Target, a DUF2513 domain-containing protein: MKLNYDCIRDILLTVESLDRIDSSVYLDDYKKYKLLEKYSNDEIQYHSIKLIQEEYVQGLKVSGSDITNAIFMEDLTWKGHELLNDIRSESVFKETKTKVINSIGTVSLSIFQQLAVDIAMKTLGLK

Starting nanobody (VHH), numbered sequentially along its chain: EVQLVESGGGLVQPGGSLTLSCAASGFTSSIVFTAWYRQAPGKKRELVAGIAKDGDLYYMDSVKGRFTISRDNAKNSVYLQMNSLRAEDTAVYYCAAIAYEGEYVRRYWGQGTLVTVSS

Predicted starting complex, target first:
């Protein structure tokens, strides 16, 4: 499945809204979260698994004998906070997506993040 | 308020069997996942087996075919049948439940029950 940067950002924002360290987002019920209800189950599972594997999100992935995994997202890591903060601005995020799509089509999250930082610095006049 | 009480741990010989029980009480919201974890000395706590609310079953690879998790909703209890026990199964076994608290879920732990597999 292709990376969906909107889905990634919306997952990070939903995890950030946790107000307790011992709380988690239960992704099998993801449609209860307004930001996530527009995505398919496969999109949510794919991107959440990637965010946990790449250590943007601290979470529990439970693999069963069935196809569906139980996924609990517990917190943003420092890496996850940095990514979210760099792509939080709607204008920066939209411009970053446009540059990726129009040039290469898809890049890693780390490259996407660096492009977002570059765009934000240009906007602030620091480049 | 929320309590998970494990029982059934003990000393057993290799190849033997043991049944762990976990009684849940004090939950006012939906339980979405119930599981057994274990922690051997000097190791991280690891998921052994779980049951999701919809009945989906989860087992770690090393226990498949030997362990069976089951649930009795009338007794608000979860069981782990452990067969063909090996020395590496020696650990403190913890019952865990994940339940809603408002919009989010929390994981609750029991106190643990010791299982020792030794000759």
């Amino acid at each position: 499945m292709k990376l969906n940067y909107d889905c990634i950002r919306d997952i990070l924002l939903t995890v950030e809204s946790l107000d307790r360290i011992d709380s988690s987002v239960y992704l099998d019920d993801y449609k209860k979260y307004k930001l996530l209800e527009k995505y398919s189950n496969d999109e949510i599972q794919y991107h959440s698994i990637k965010l946990i594997q790449e250590e943007y999100v601290q979470g529990l992935k439970v693999s069963g004998s069935d196809i569906t995994n139980a996924i609990f997202m517990e917190d943003l890591t420092w890496k996850g906070h940095e990514l979210l903060n760099d792509i939080r601005s709607e204008s920066v995020f939209k411009e970053t997506k446009t540059k990726v799509i129009n040039s290469i089509g898809t890049v890693s999250l780390s490259i996407f993040q660096q492009l977002a930082v570059d765009i934000a610095m240009k906007t602030l006049g620091l480049k | 308020e929320v309590q998970l009480v494990e029982s059934g741990g003990g000393l057993v010989q290799p190849g033997g069997s043991l049944t762990l029980s976990c009684a849940a009480s004090g939950f006012t919201s939906s339980i979405v996942f119930t599981a057994w974890y274990r922690q051997a000395p000097g190791k991280k706590r690891e998921l052994v087996a779980g049951i999701a609310k919809d009945g989906d079953l989860y087992y770690m690879d090393s226990v498949k075919g030997r362990f069976t998790i089951s649930r009795d909703n009338a007794k608000n209890s979860v069981y782990l049948q452990m067969n063909s026990l090996r020395a590496e199964d020696t650990a403190v076994y913890y019952c865990a439940a994940i339940a809603y608290e408002g919009e989010y879920v929390r994981r609750y732990w029991g106190q643990g029950t010791l299982v020792t597999v030794s000759s």

All structures and effects on binding described here are computed predictions, not measurements.

With Y104T and V105A, the binder is predicted to bind far less tightly than the starting design, which serves as the reference until a mutant beats it. In the reference, Y104 of CDR3 hydrogen-bonds to target S17 and lies against L18, S24, V25 and Y33. Its neighbour V105 pairs backbone to backbone with target S24 and touches Y26 and F72. The mutant cannot be placed reliably on the target. Shrinking both side chains probably removes much of this packing, though the cost cannot be divided between them.

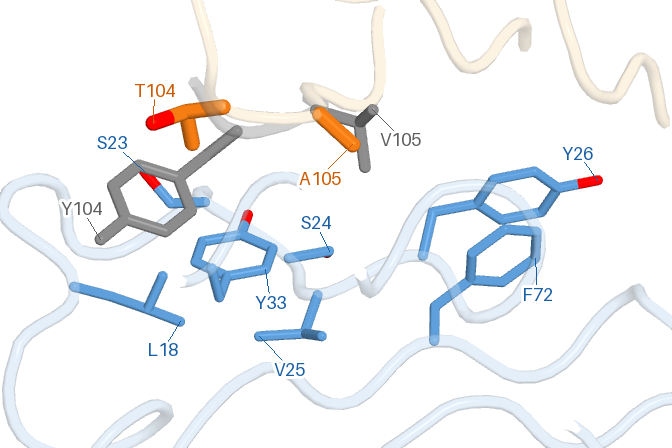
Y104T and V105A beside target L18, S24, Y26, Y33 and F72, with old side chains in gray, new ones in orange and target residues in blue. Here and below, any dashes link polar atoms that lie close in one sampled model; the text goes by what most predictions agree on, which may be fewer bonds.

With Y100A in place, the predicted engagement of the target is far worse than the reference's. Y100, in CDR3, rests against target Y26, D29 and K32 and hydrogen-bonds to D29. Alanine has neither the ring nor the hydroxyl for those contacts, a likely explanation, although the mutant's modelled position is too uncertain to confirm it.

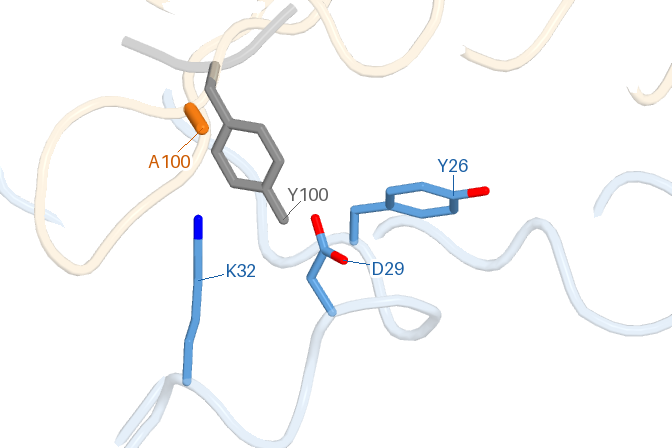
Y100A with target Y26, D29 and K32.

With V105H and R106Y, the modelled complex seems far more loosely bound. Histidine puts a larger, polar ring where the binder's valine meets target Y26 and F72. R106, also in CDR3, contacts target D22 and S23 and forms a salt bridge with D22, while sitting near the like charge of R20. Tyrosine would relieve that repulsion but forfeit the salt bridge. No dependable binding geometry emerges, and either substitution could be responsible.

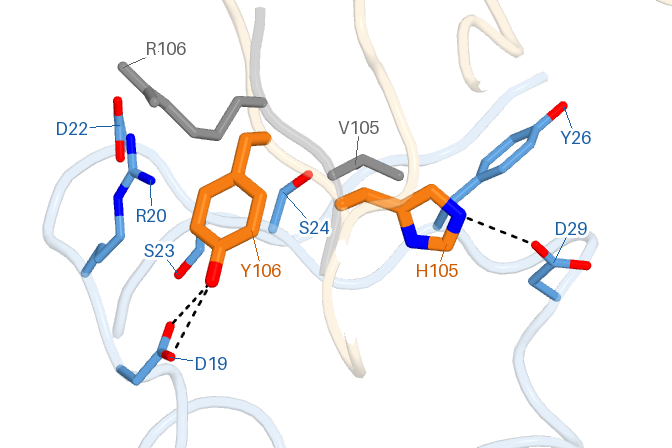
V105H and R106Y near target R20, D22, S23, S24 and Y26.

Y58T with E103F gives a far worse predicted binder. Y58, in CDR2, covers target V62, S63 and G64, where a strand runs into a loop, and threonine is probably too short to do the same. E103, in CDR3, has a backbone hydrogen bond with target Y33, which says little about how phenylalanine would fit. The mutant's own contacts are unresolved.

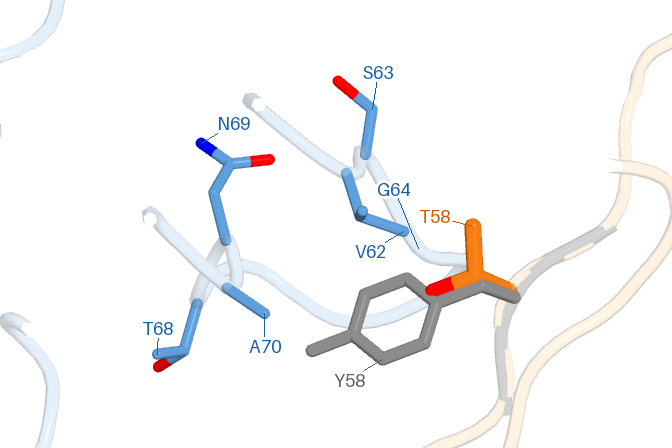
Y58T near target V62, S63 and G64, with the mutant laid onto the reference pose.

With Y58F and R107Q in place, the binder plausibly binds worse than the reference, according to the prediction. Phenylalanine keeps the ring that meets target V62, S63 and G64 and drops only the hydroxyl. Glutamine removes the charge behind the salt bridge from CDR3's R107 to target E74. The loss is milder than in the previous mutant, perhaps because the ring survives, but the accompanying substitutions differ and the docking is uncertain.

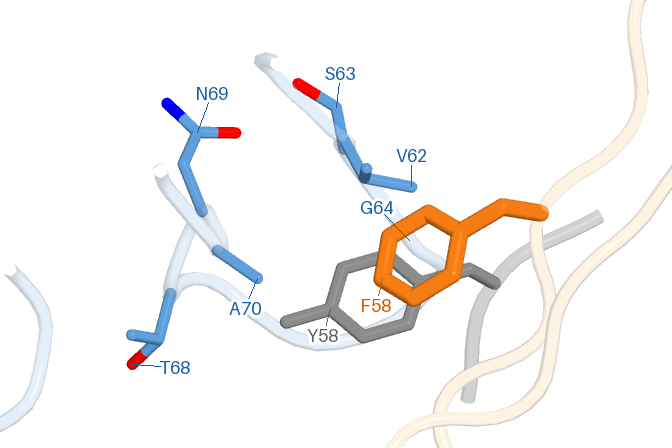
Y58F beside target V62, S63, G64 and A70.

With F33Y and Y58I, the binder is expected to hold the target far less tightly. F33, in CDR1, sits against target V62 and F72, a nonpolar surface where an added hydroxyl may be costly to bury. Isoleucine replaces the flat ring at binder position 58 with a branched chain. Both changes could disturb the packing around target V62, but there is no trustworthy structure in which to check.

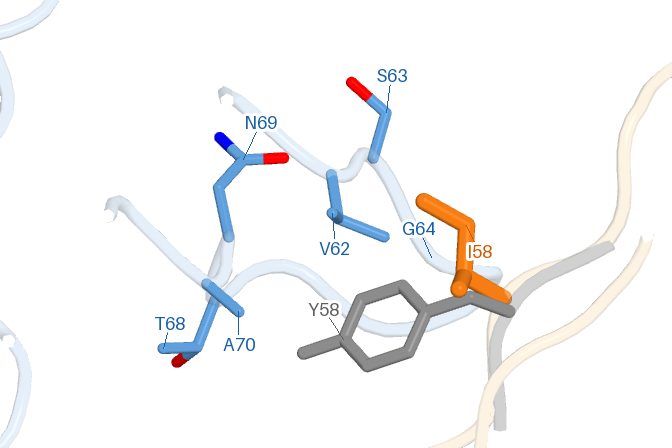
Y58I near target V62, S63 and G64, with the mutant superposed on the reference pose.

With F33L and Y104M in place, the target is engaged far worse in the prediction than by the reference. Both new side chains are hydrophobic, but the binder gives up a ring against target V62 and F72, another against L18, V25 and Y33, and the hydroxyl that bonds to S17. Hydrophobicity alone therefore seems insufficient at one or both positions. Where the new side chains settle is unclear.

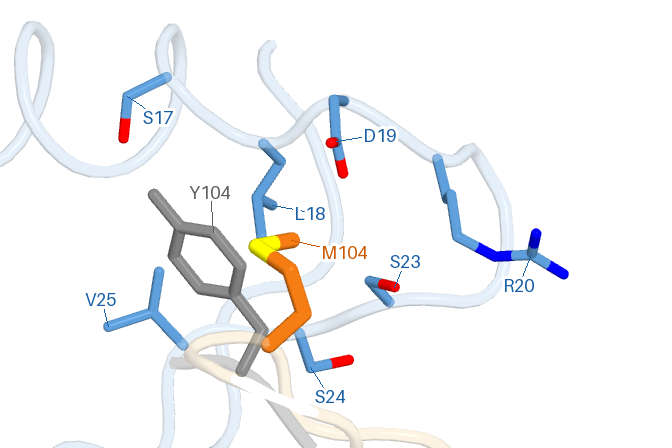
Y104M among target S17, L18, S24 and V25, with the mutant laid onto the reference pose.

With Y100V, the computed complex seems more loosely bound. Valine cannot make the tyrosine's hydrogen bond to target D29 and has less reach toward Y26 and K32. The penalty is smaller than for alanine, possibly because some nonpolar bulk remains, though this mutant also lacks a well-defined placement.

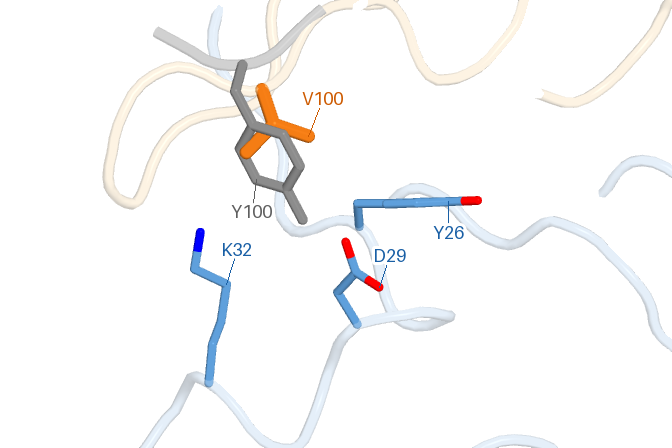
Y100V with target Y26, D29 and K32, the mutant superposed on the reference pose.

R106Q with R107G yields a far worse predicted binder. The two arginines form salt bridges with target D22 and E74 respectively, and neither replacement is charged. Glycine may also loosen the CDR3 backbone. The new contacts cannot be assigned, but the result suggests that these acidic target residues favor a positive partner.

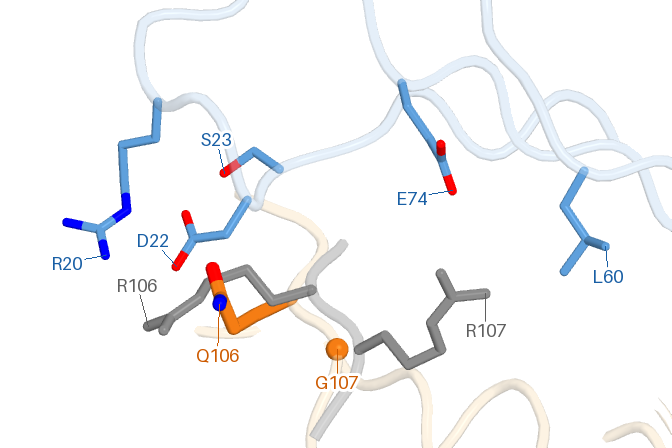
R106Q and R107G near target R20, D22 and E74, with the mutant laid onto the reference pose.

With V105N alone, the prediction is that the binder plausibly binds far worse. Asparagine could in principle keep the backbone pairing with target S24, but it presents a polar amide to the rings of Y26 and F72 and favors an extended backbone less than valine does. Either effect could explain the loss, as the modelling settles on no clear arrangement.

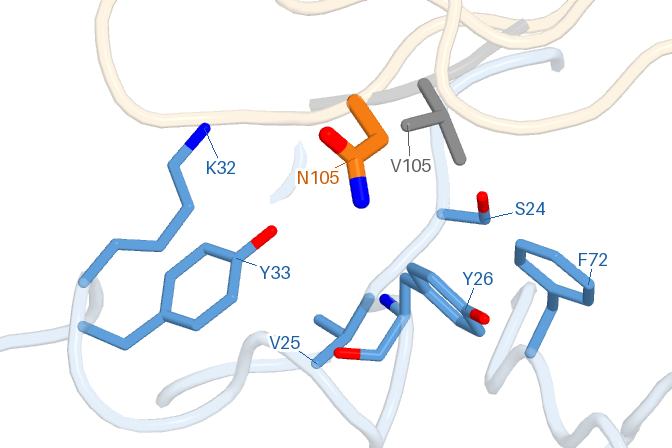
V105N beside target S24, Y26 and F72.

With V105W, the binder appears in the prediction to bind far less tightly, again without a reliable fit. Tryptophan offers ample nonpolar surface, but probably too much bulk for a residue whose backbone lies against target S24. Together with the asparagine result, this suggests that binder position 105 needs to be both compact and nonpolar.

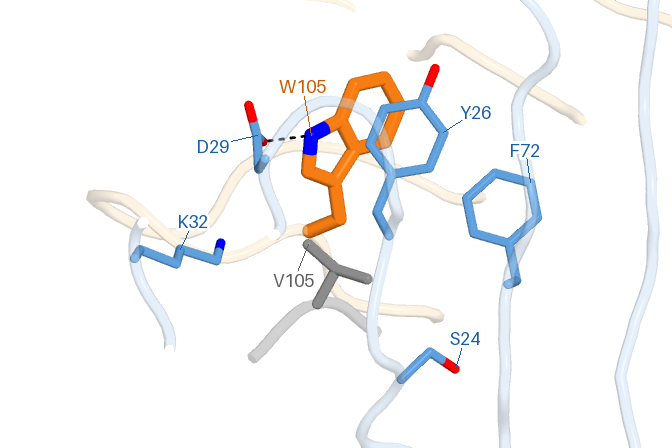
V105W beside target S24, Y26, D29, K32 and F72.

With I98H and E103L in place, the target is predicted to be engaged better than by the reference. In CDR3, H98 touches target F72 as the isoleucine does. L103 keeps the backbone hydrogen bond with target Y33 and adds packing against the helix residue K32, whose long aliphatic stem may suit leucine. Binder V105 trades its packing against target S24 for a further backbone hydrogen bond to it, and binder R106 loses contact with target S23. Neither substitution can be credited alone, and both pass into the new reference.

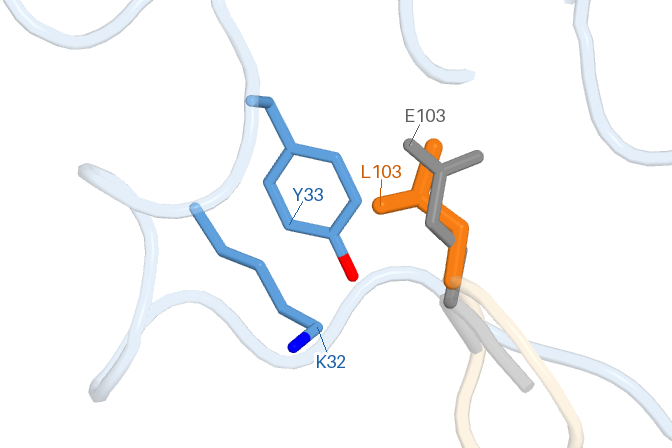
E103L with target K32 and Y33.

With D56N added, the modelled complex seems more tightly bound, and this mutant becomes the reference. The CDR2 residue only grazes target T68 before and after, so direct contacts do not explain the gain. In the starting design, however, D56 lies near the like charge of target D66. A neutral amide of similar size may ease that repulsion.

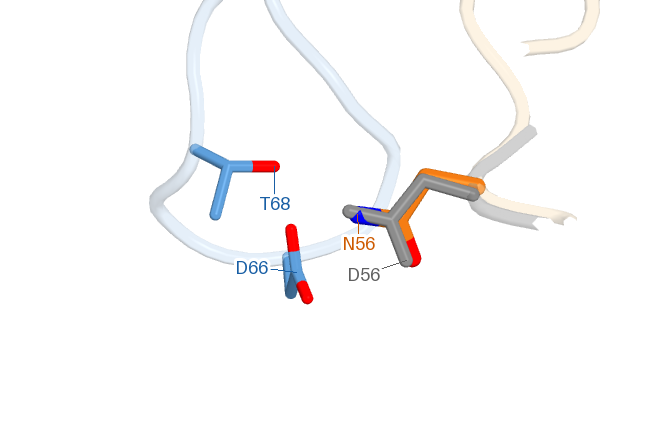
D56N with target D66 and T68.

Y104P makes a worse predicted binder, and the reference stands. The tyrosine hydrogen-bonds to target S17 and lies against L18, V25 and Y33, whereas proline reaches only S23. Elsewhere, binder F33 loses contact with target A70, and binder D54 comes near the like charge of target D28. Losing the tyrosine's broad footprint is the simplest explanation.

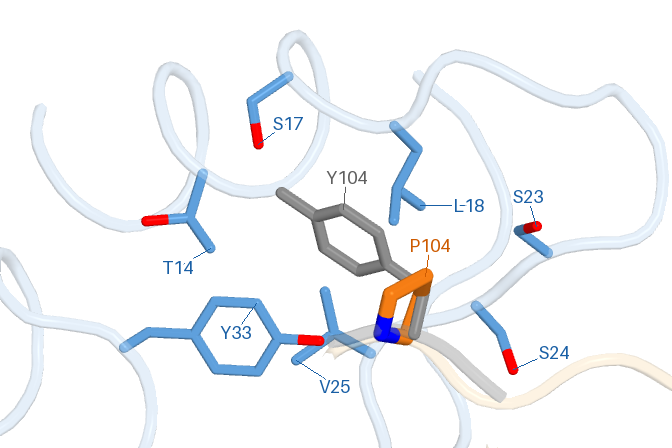
Y104P among target S17, L18, S23, V25 and Y33.

With A52F and Y104P together, the binder plausibly binds better than the reference in the prediction, and both are carried forward. In CDR2, A52 makes only glancing contact with target Y26, while F52 spreads across the nonpolar strand residues V62, A70 and F72. P104 now touches target L18, still without the tyrosine's other contacts. Binder F33 shifts from target A70 to V62, and binder Y58 lets go of target G64 and N69. Because Y104P alone is unfavorable, the gain can be attributed to adding A52F, probably through burial of that hydrophobic patch. A52F with Y104 retained is untested.

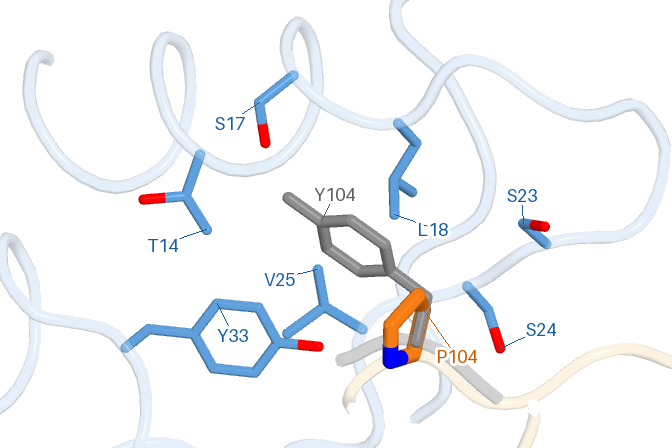
Y104P in the mutant that also carries A52F, among target S17, L18, S23, V25 and Y33.

With N56L and E101T, the binder is predicted to bind less tightly than this new reference, so neither is kept. N56 contacts target I67, whereas leucine lies against S63 and G64. E101, in CDR3, forms a salt bridge with target R20, and threonine makes no lasting contact. Binder F52 gains target Y26 and L60, and binder Y58 also reaches L60. Against that, binder F33 loses target V62, and binder V105 loses target F72 and a backbone hydrogen bond to S24. The missing salt bridge and the looser seating of V105 may outweigh the new packing, but the two substitutions are not separated.

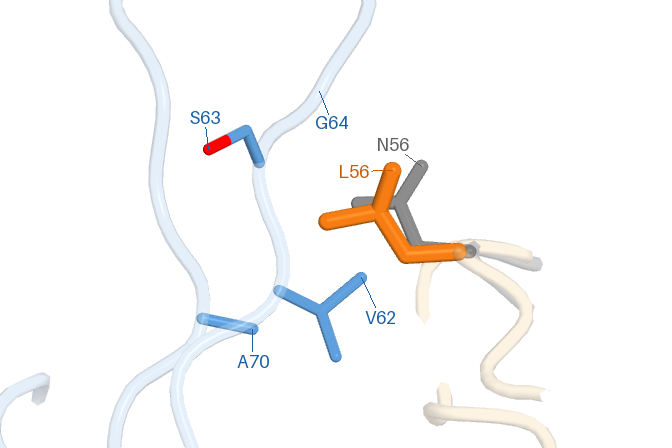
N56L near target V62, S63, G64 and A70, with the reference binder laid onto the mutant's pose.

The best design overall carries A52F, D56N, I98H, E103L and Y104P. It is predicted to bind far better than the start, and its interface is modelled with confidence.

Final sequence: EVQLVESGGGLVQPGGSLTLSCAASGFTSSIVFTAWYRQAPGKKRELVAGIFKDGNLYYMDSVKGRFTISRDNAKNSVYLQMNSLRAEDTAVYYCAAHAYEGLPVRRYWGQGTLVTVSS

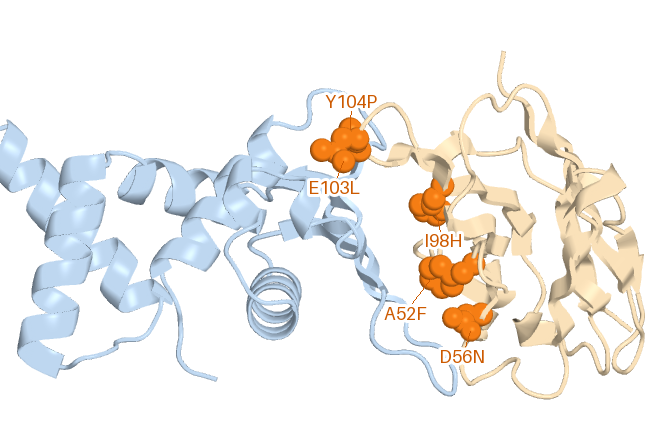
The whole final complex, with the target in pale blue, the binder in pale orange and side chains that differ from the start as orange spheres.

The predictions favor a binder that covers the target's hydrophobic patch at V62, A70 and F72 with aromatic rings. Binder F52 has the clearest support, joined by F33, Y58 and H98, with framework L47 also against target V62. Changes to binder F33 and Y58 all fare worse, though each comes with a second substitution. At binder position 56, near the target loop bearing D66 and I67, neutral asparagine is preferred to aspartate.

In CDR3, the predictions favor a compact, nonpolar valine at 105, paired with the backbone of target S24 and tucked against Y26 and F72, and a tyrosine at 100 that reaches target D29. Paired substitutions give less direct support to leucine at 103 against target K32 and Y33, and to complementary charges: binder E101 opposite target R20, and binder R106 and R107 by target D22 and E74, with R107 bridging both in the final design. Proline at binder position 104 is tolerated alongside F52, but tyrosine does better in the direct comparison. The changes to avoid in the binder are polar or bulky residues at 105, small ones at 100, a negative charge at 56 and, more tentatively, removal of the rings at 33 and 58 or of the salt-bridging charges.